Q: The target is a Fis family transcriptional regulator from a Gammaproteobacteria bacterium.

Target sequence: MARRRNKHLGSSFDEFLQTEGLYEEVTALAWKRVLSWEVAEAMKKEGISKSEMAKRMGTSRSQLERLLDPKNPNILLETVQKAAAAVGKRLTIGLTDAPRAA

Starting minibinder: SEREREARRLRRKLKAILARLLQIAVQLRAGAVSEEAIREFEEELEEARRELEELERRADEEDEEELRMLRAAYDYARRQLEEMKEEYRRRRR

Predicted complex (target, then binder):
């Protein structure tokens, strides 16, 4: 229980969203906002312009801007993978069991 | 109806606010949040409060469940914002 209190919004946030029937939609929005910020921070840290980033990714400026827009959850997984590679990072994904209701 | 459209719009706004909570929490832990960002978030939440209260004032029995959910979302977001403001102050000291 102490570990949960120190952790973050995570478990109480997820539980609230599930109770209210908002989990899938809100977490997709939230994950995208965090991803957009992380990519932008990596670009900033490495001094990579948007023009150079799009070039590294082999994508359009428009696709990059969709990735960087925290309000737009609609992005191709391939674009995310290209962005991670372009900033020297690896995308890690996985599926875990959902907690049971009640 | 006009009330249903307003409720749907507020629902979208509160979903975006809830999503932004996670973003701000991550930024706060990384030391990358500004006082202005917190203030802007609080202003957005205050706007949502006003819209929610207007809908509650005009509501009838058919609106009860949706308004309960909207109020719950607002109350949750408000509590989390207050906790974040405390965390922000702690990290600055």
């Amino acid at each position: 229980m102490a570990r949960r209190r120190n952790k973050h919004l995570g478990s109480s946030f997820d539980e609230f969203l599930q109770t209210e029937g908002l989990y899938e939609e809100v977490t997709a929005l939230a994950w995208k906002r965090v991803l957009s910020w992380e990519v932008a921070e990596a670009m900033k840290k490495e001094g990579i312009s948007k023009s150079e980033m799009a070039k590294r990714m082999g994508t359009s400026r428009s696709q990059l801007e969709r990735l960087l827009d925290p309000k737009n959850p609609n992005i191709l997984l391939e674009t995310v993978q290209k962005a991670a590679a372009a900033v020297g990072k690896r995308l890690t994904i996985g599926l875990t069991d959902a907690p049971r209701a009640a | 109806s006009e009330r249903e459209r307003e409720a749907r719009r507020l629902r979208r706004k509160l979903k975006a606010i809830l999503a932004r909570l996670l973003q701000i929490a991550v930024q706060l832990r990384a030391g990358a949040v500004s006082e202005e960002a917190i203030r802007e978030f609080e202003e957005e939440l205050e706007e949502a409060r006003r819209e929610l209260e207007e809908l509650e004032r005009r509501a009838d029995e058919e609106d009860e469940e949706e308004l309960r959910m909207l109020r719950a979302a607002y109350d949750y977001a408000r509590r989390q914002l207050e906790e974040m403001k405390e965390e922000y102050r702690r990290r600055r000291r």

A: Every structure here, and every gain, loss or tie in binding, is a computational estimate rather than a measurement.

Q: The first step is A72R+Y76F, in the binder's third helix. A72 rests on target F16, while Y76 lies against target F13 and F16 and hydrogen-bonds to S12 and the F13 backbone. Is predicted binding better or worse than at the start?

A: Better, so this becomes the reference, the design that later steps build on. R72 forms a salt bridge with target E20, taking over from binder R68. F76 keeps the aromatic contacts, and binder L18, L21 and L22 settle against target F13. The hydroxyl seems dispensable on this greasy patch, though the replacements share the credit.

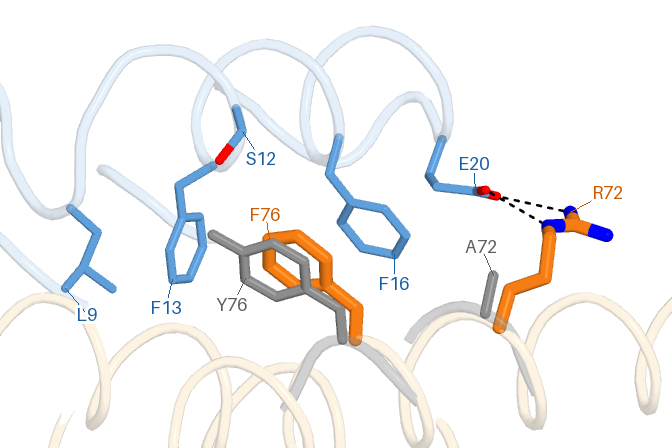
Y76F and A72R beside target F13, F16 and E20, with old side chains gray, new ones orange and target residues blue. In every panel, a dashed line is a polar contact in that particular model; only those that persist from model to model count as bonds in the text.

Q: Next is A16Q+R20F+Q27M, in the first helix. A16 grazes target R33, R20 presses against that same arginine, and Q27 lies on target W37. How is this variant expected to fare?

A: Better, and all three are carried forward. Q16 hydrogen-bonds to target R33 and the K71 backbone. F20 covers R33 without the charge repulsion, M27 stays on W37, and binder E44 pairs with target K71. Added hydrogen bonds and relieved repulsion probably both help.

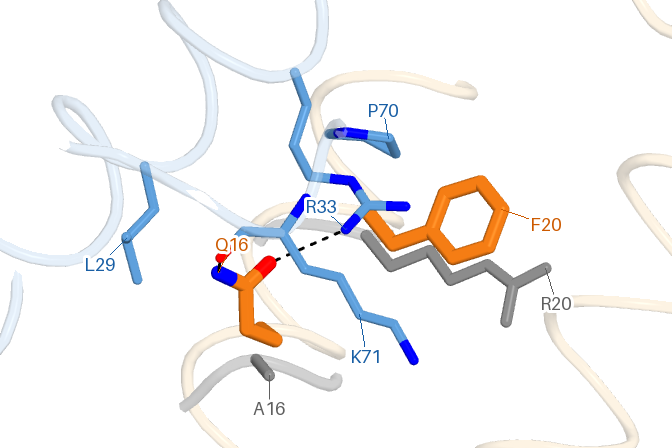
A16Q and R20F with target L29, R33, P70 and K71.

Q: Take Q16F+Q23E+A25N. Q16 bonds to target R33 and K71, Q23 bonds to R33 and touches V34, and A25 has no steady partner. What is the predicted net effect?

A: A large loss. F16 lies against target L29 and K71 but cannot hydrogen-bond, and binder E44 loses its salt bridge. E23 pairs with target R33, while N25 makes no lasting contact. Losing the glutamine's bonds at 16 may outweigh the new charge pair.

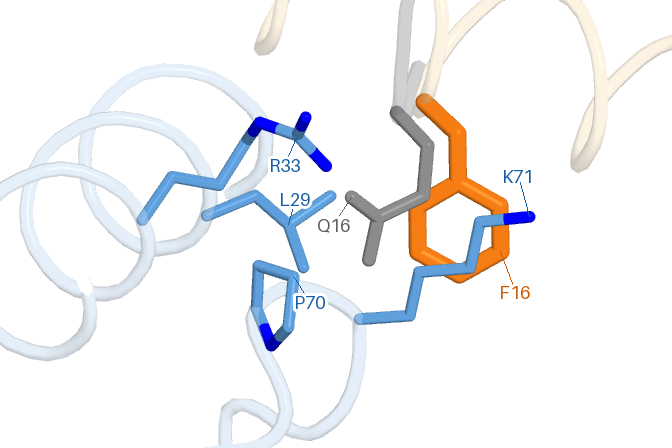
Q16F with target L29, R33, P70 and K71.

Q: In L21R+L22Y+A25V, binder L21 touches target F13, binder L22 sits among target F13, T27 and A30, and A25 is free. Does modelled binding get better or worse?

A: Worse. R21 and Y22 keep the same partners and V25 finds none, but binder Q16 loses its bond to target R33 and binder A32 leaves W37. A charge and a bulkier ring on this hydrophobic patch may shift the whole helix.

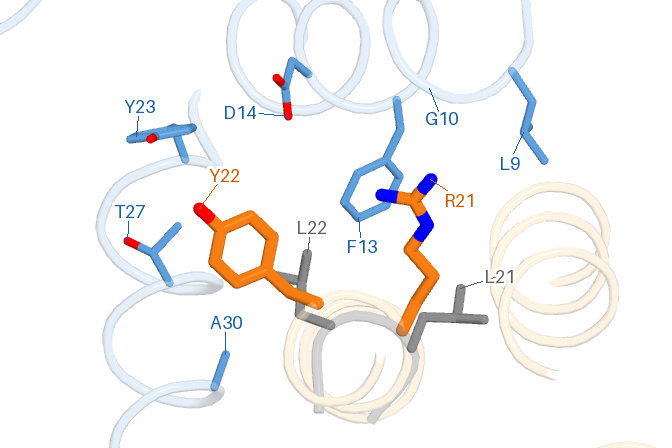
L22Y and L21R near target F13, D14, T27 and A30.

Q: Now A19D+L22F+Q23E. A19 lies against target L29 and A30, binder L22 against target F13, T27 and A30, and Q23 against R33 and V34. How does it fare in the prediction?

A: Far worse, with no reliable placement on the target and so no contacts to read. Burying a charge where a small alanine fits is a plausible cause, but the other replacements may contribute.

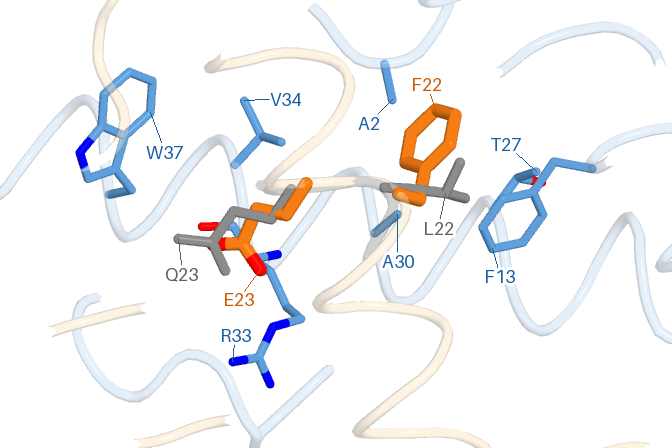
L22F and Q23E laid onto the earlier design's pose, near target F13, T27, A30, R33 and V34.

Q: Consider A30R+A73I+M84Y. Binder A30 only brushes target W37, A73 brushes target F16, and M84 has no steady partner. What is the computed net effect?

A: A gain, making this the new reference. R30 lies along target W37 and forms a salt bridge with E38. I73 fills in against target F16 and L22, and Y84 skims L9 and F13. Longer side chains seem to reach surface that the alanines left uncovered.

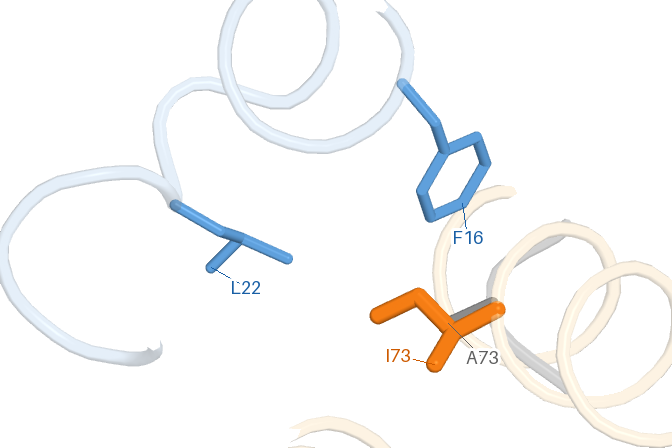
A73I with target F16 and L22.

Q: What about G31R+M69R+R78K? M69 lightly touches target E20, while G31 in the loop and R78 in the third helix make no steady contact. Is predicted binding better or worse?

A: Neither; it looks about equal, and the reference stays. R69 gains a salt bridge and a backbone hydrogen bond with target E20, but binder L18 slips off target F16. R31 and K78 find no partner. Binder R72 already pairs with E20, so another arginine may add little.

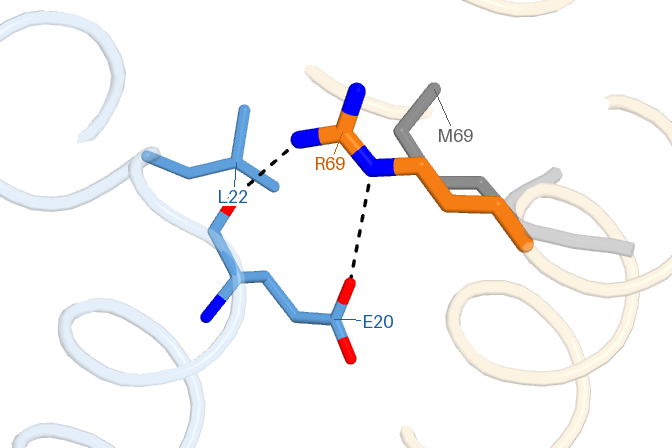
M69R with target E20 and L22.

Q: In Q16R+A19Q+R72Y, Q16 bonds to target R33 and K71, A19 sits on target L29 and A30, and R72 pairs with target E20. How is it expected to fare?

A: Far worse, and no dependable complex emerges. R16 would bring positive charge near target R33 and K71, Q19 would crowd a tight spot, and Y72 cannot form a salt bridge. Any of these could be responsible.

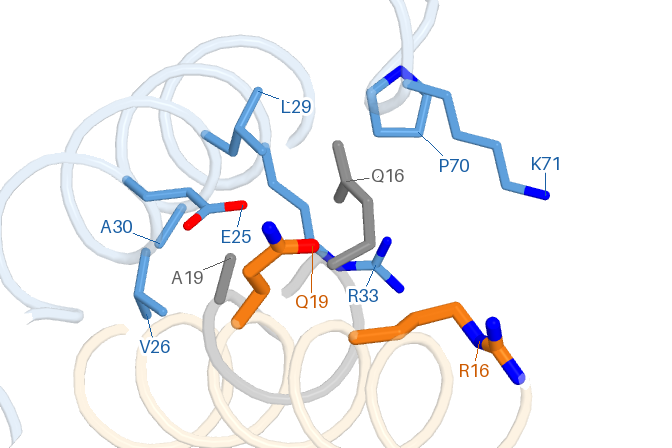
A19Q and Q16R near target L29, A30, R33 and K71.

Q: Next, K15L+V26L. K15 lies across target L22, E25 and V26 and pairs with E25, while binder V26 rests on target V34. What is the predicted net effect?

A: A loss. L15 still touches target L22 and E25 but lacks the charge, although binder R11 now pairs with E25. L26 only skims the target, and binder R30 loses W37 and E38. The longer leucine may fit poorly and loosen that end of the helix.

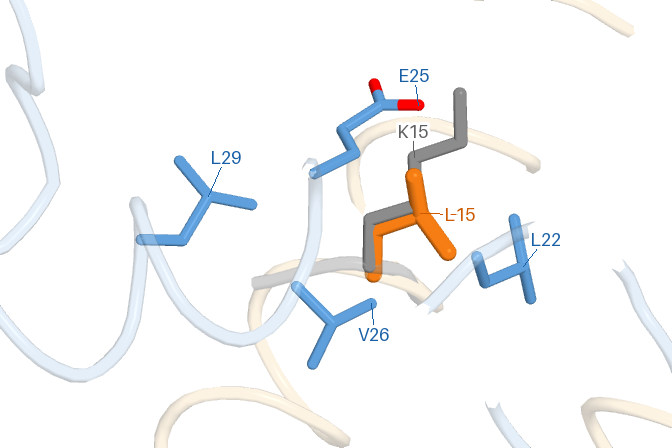
K15L with target L22, E25, V26 and L29.

Q: Take L55I+R58E+M69R. L55 and R58, in the second helix, have no steady target contact, and M69 grazes target E20. Is modelled binding better or worse?

A: About equal, so nothing is carried forward. I55 and E58 stay clear of the target. R69 again bonds to target E20 while binder L18 loses target F16, an apparently even trade.

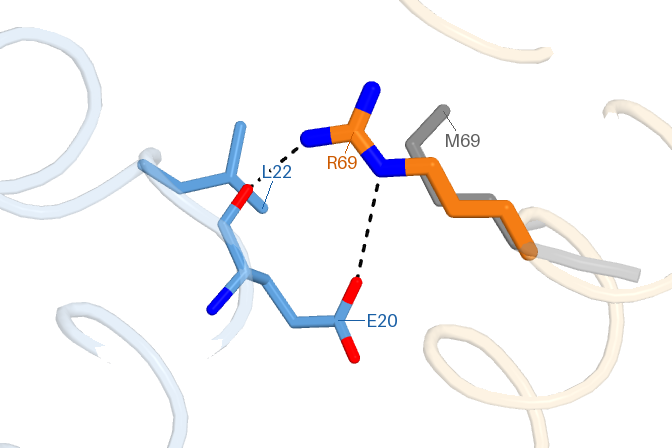
M69R beside target E20 and L22.

Q: In R3M+R68A, neither arginine holds a steady contact in the reference. How does the variant fare in the prediction?

A: About equally, and the reference stands. M3 and A68 have no partners either. R68 gave up target E20 in the first step, so there is probably little left to lose.

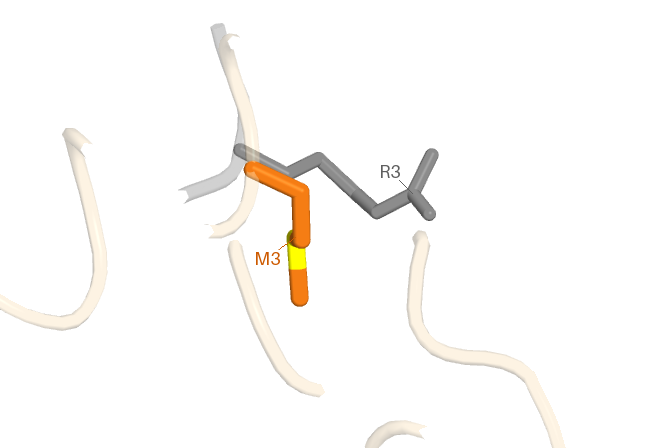
R3M, with no target residue close enough to be drawn.

Q: Now L22Y+V26I+R72N. Binder L22 touches target F13, T27 and A30, binder V26 touches target V34, and R72 pairs with target E20. What is the computed net effect?

A: A loss. Y22 additionally reaches target L17 and hydrogen-bonds to D14, and I26 keeps V34, but N72 offers E20 only a hydrogen bond. Binder K15, I73 and Q80 each lose some packing. The missing salt bridge or the bulk at 22 may be the cost.

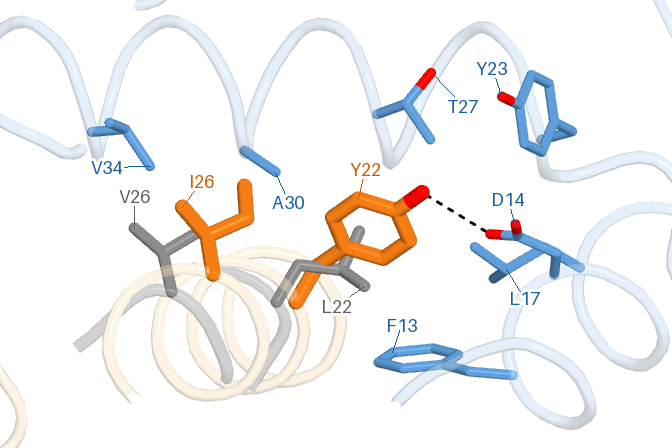
L22Y and V26I near target F13, D14, L17, T27, A30 and V34.

Q: Consider R11L+A32G+M69R. R11 has no steady partner, A32 in the loop rests on target W37, and M69 brushes target E20. Is predicted binding better or worse?

A: Neither, so the reference is kept. L11 makes no lasting contact, G32 only grazes target W37, and R69 repeats its bonds to E20 as binder L18 leaves target F16. The methyl group at 32 seems to matter little.

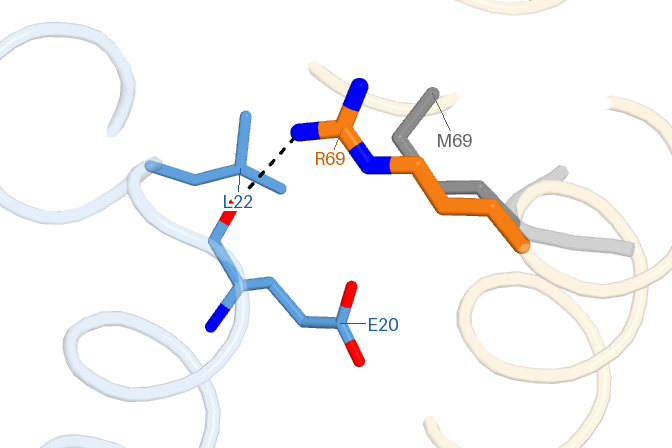
M69R next to target E20 and L22.

Q: In A19W+R30E+F76M, A19 sits on target L29 and A30, R30 holds target W37 and E38, and F76 lies on target F13 and F16. How is it expected to fare?

A: Far worse, with no trustworthy binding arrangement. Tryptophan probably cannot fit at 19, E30 would face the like charge of target E38, and M76 gives up an aromatic ring. Their separate effects are unknown.

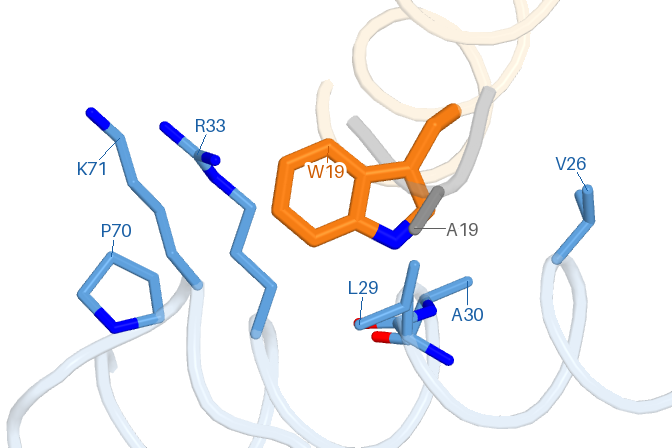
A19W among target V26, L29, A30, R33, P70 and K71.

Q: Next is Q16Y+R29V+Y84F. Q16 bonds to target R33 and K71, R29 skims target L9, and Y84 skims L9 and F13. What is the predicted net effect?

A: A loss. Y16 touches target L29 and keeps a bond to the K71 backbone, but has none to R33. V29 loses touch with the target, and F84 settles on L9. The missing bond to R33 is a likely contributor.

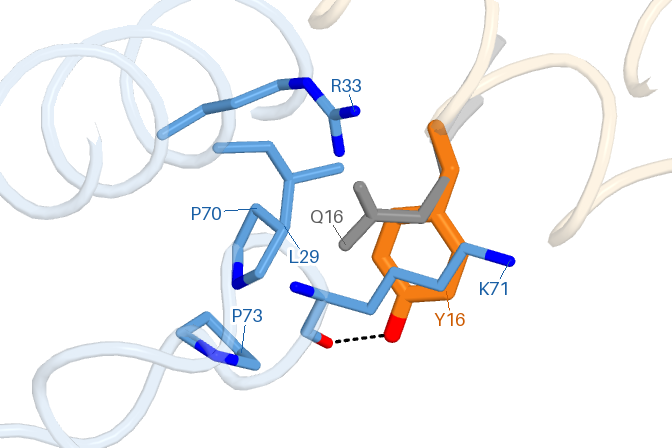
Q16Y with target L29, R33, P70, K71 and P73.

Q: Take Q16A+R30M+R91E. Q16 bonds to target R33 and K71, R30 holds target W37 and E38, and R91 is free. Is modelled binding better or worse?

A: Worse. A16 only brushes target L29, M30 keeps W37 but cannot pair with E38, and E91 has no partner. Binder L18 also leaves target F16. The lost polar bonds at 16 and 30 probably explain the decline.

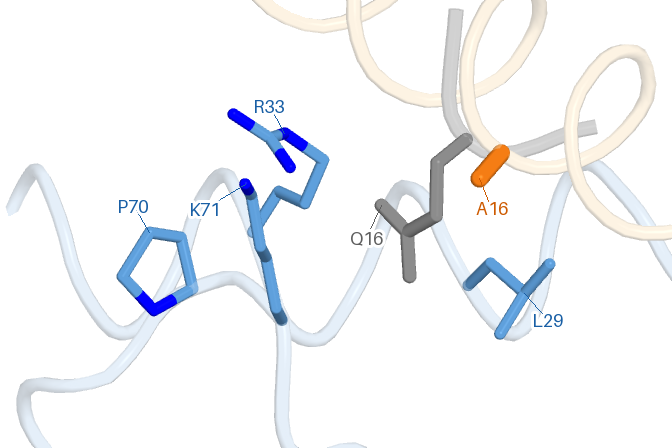
Q16A with target L29, R33, P70 and K71.

Q: Which design is best overall?

A: The reference from the sixth step, carrying A16Q+R20F+Q27M+A30R+A72R+A73I+Y76F+M84Y. It is predicted to bind far better than the start, with a confidently modelled interface.

Its sequence: SEREREARRLRRKLKQILAFLLQIAVMLRRGAVSEEAIREFEEELEEARRELEELERRADEEDEEELRMLRRIYDFARRQLEEYKEEYRRRRR

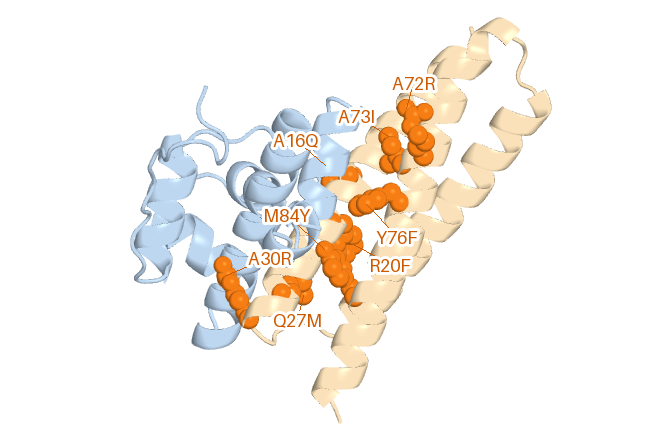
The whole final complex, with the target pale blue, the binder pale orange and side chains that differ from the start as orange spheres.

Q: What does this target want from a binder?

A: The predictions favor a snug hydrophobic core from the first and third helices, though replacements always came in groups, so individual roles are inferred. Binder L18, L21, L22, I73 and F76 cover the patch around target F13 and F16. A small A19 fits against target L29 and A30, binder V26 meets target V34, and M27 lies on W37.

Around that core, they favor matched polar partners: binder K15 for target E25, R30 for E38, R72 for E20 and E44 for K71. Target R33 suits glutamines at binder 16 and 23, with an uncharged F20 alongside.

They disfavor anything larger or charged at binder 19, aromatic rings at 22, replacing Q16, and giving up the salt bridges of K15, R30 or R72. Another arginine for target E20 brings no predicted gain, and replacements away from the interface appear to change little.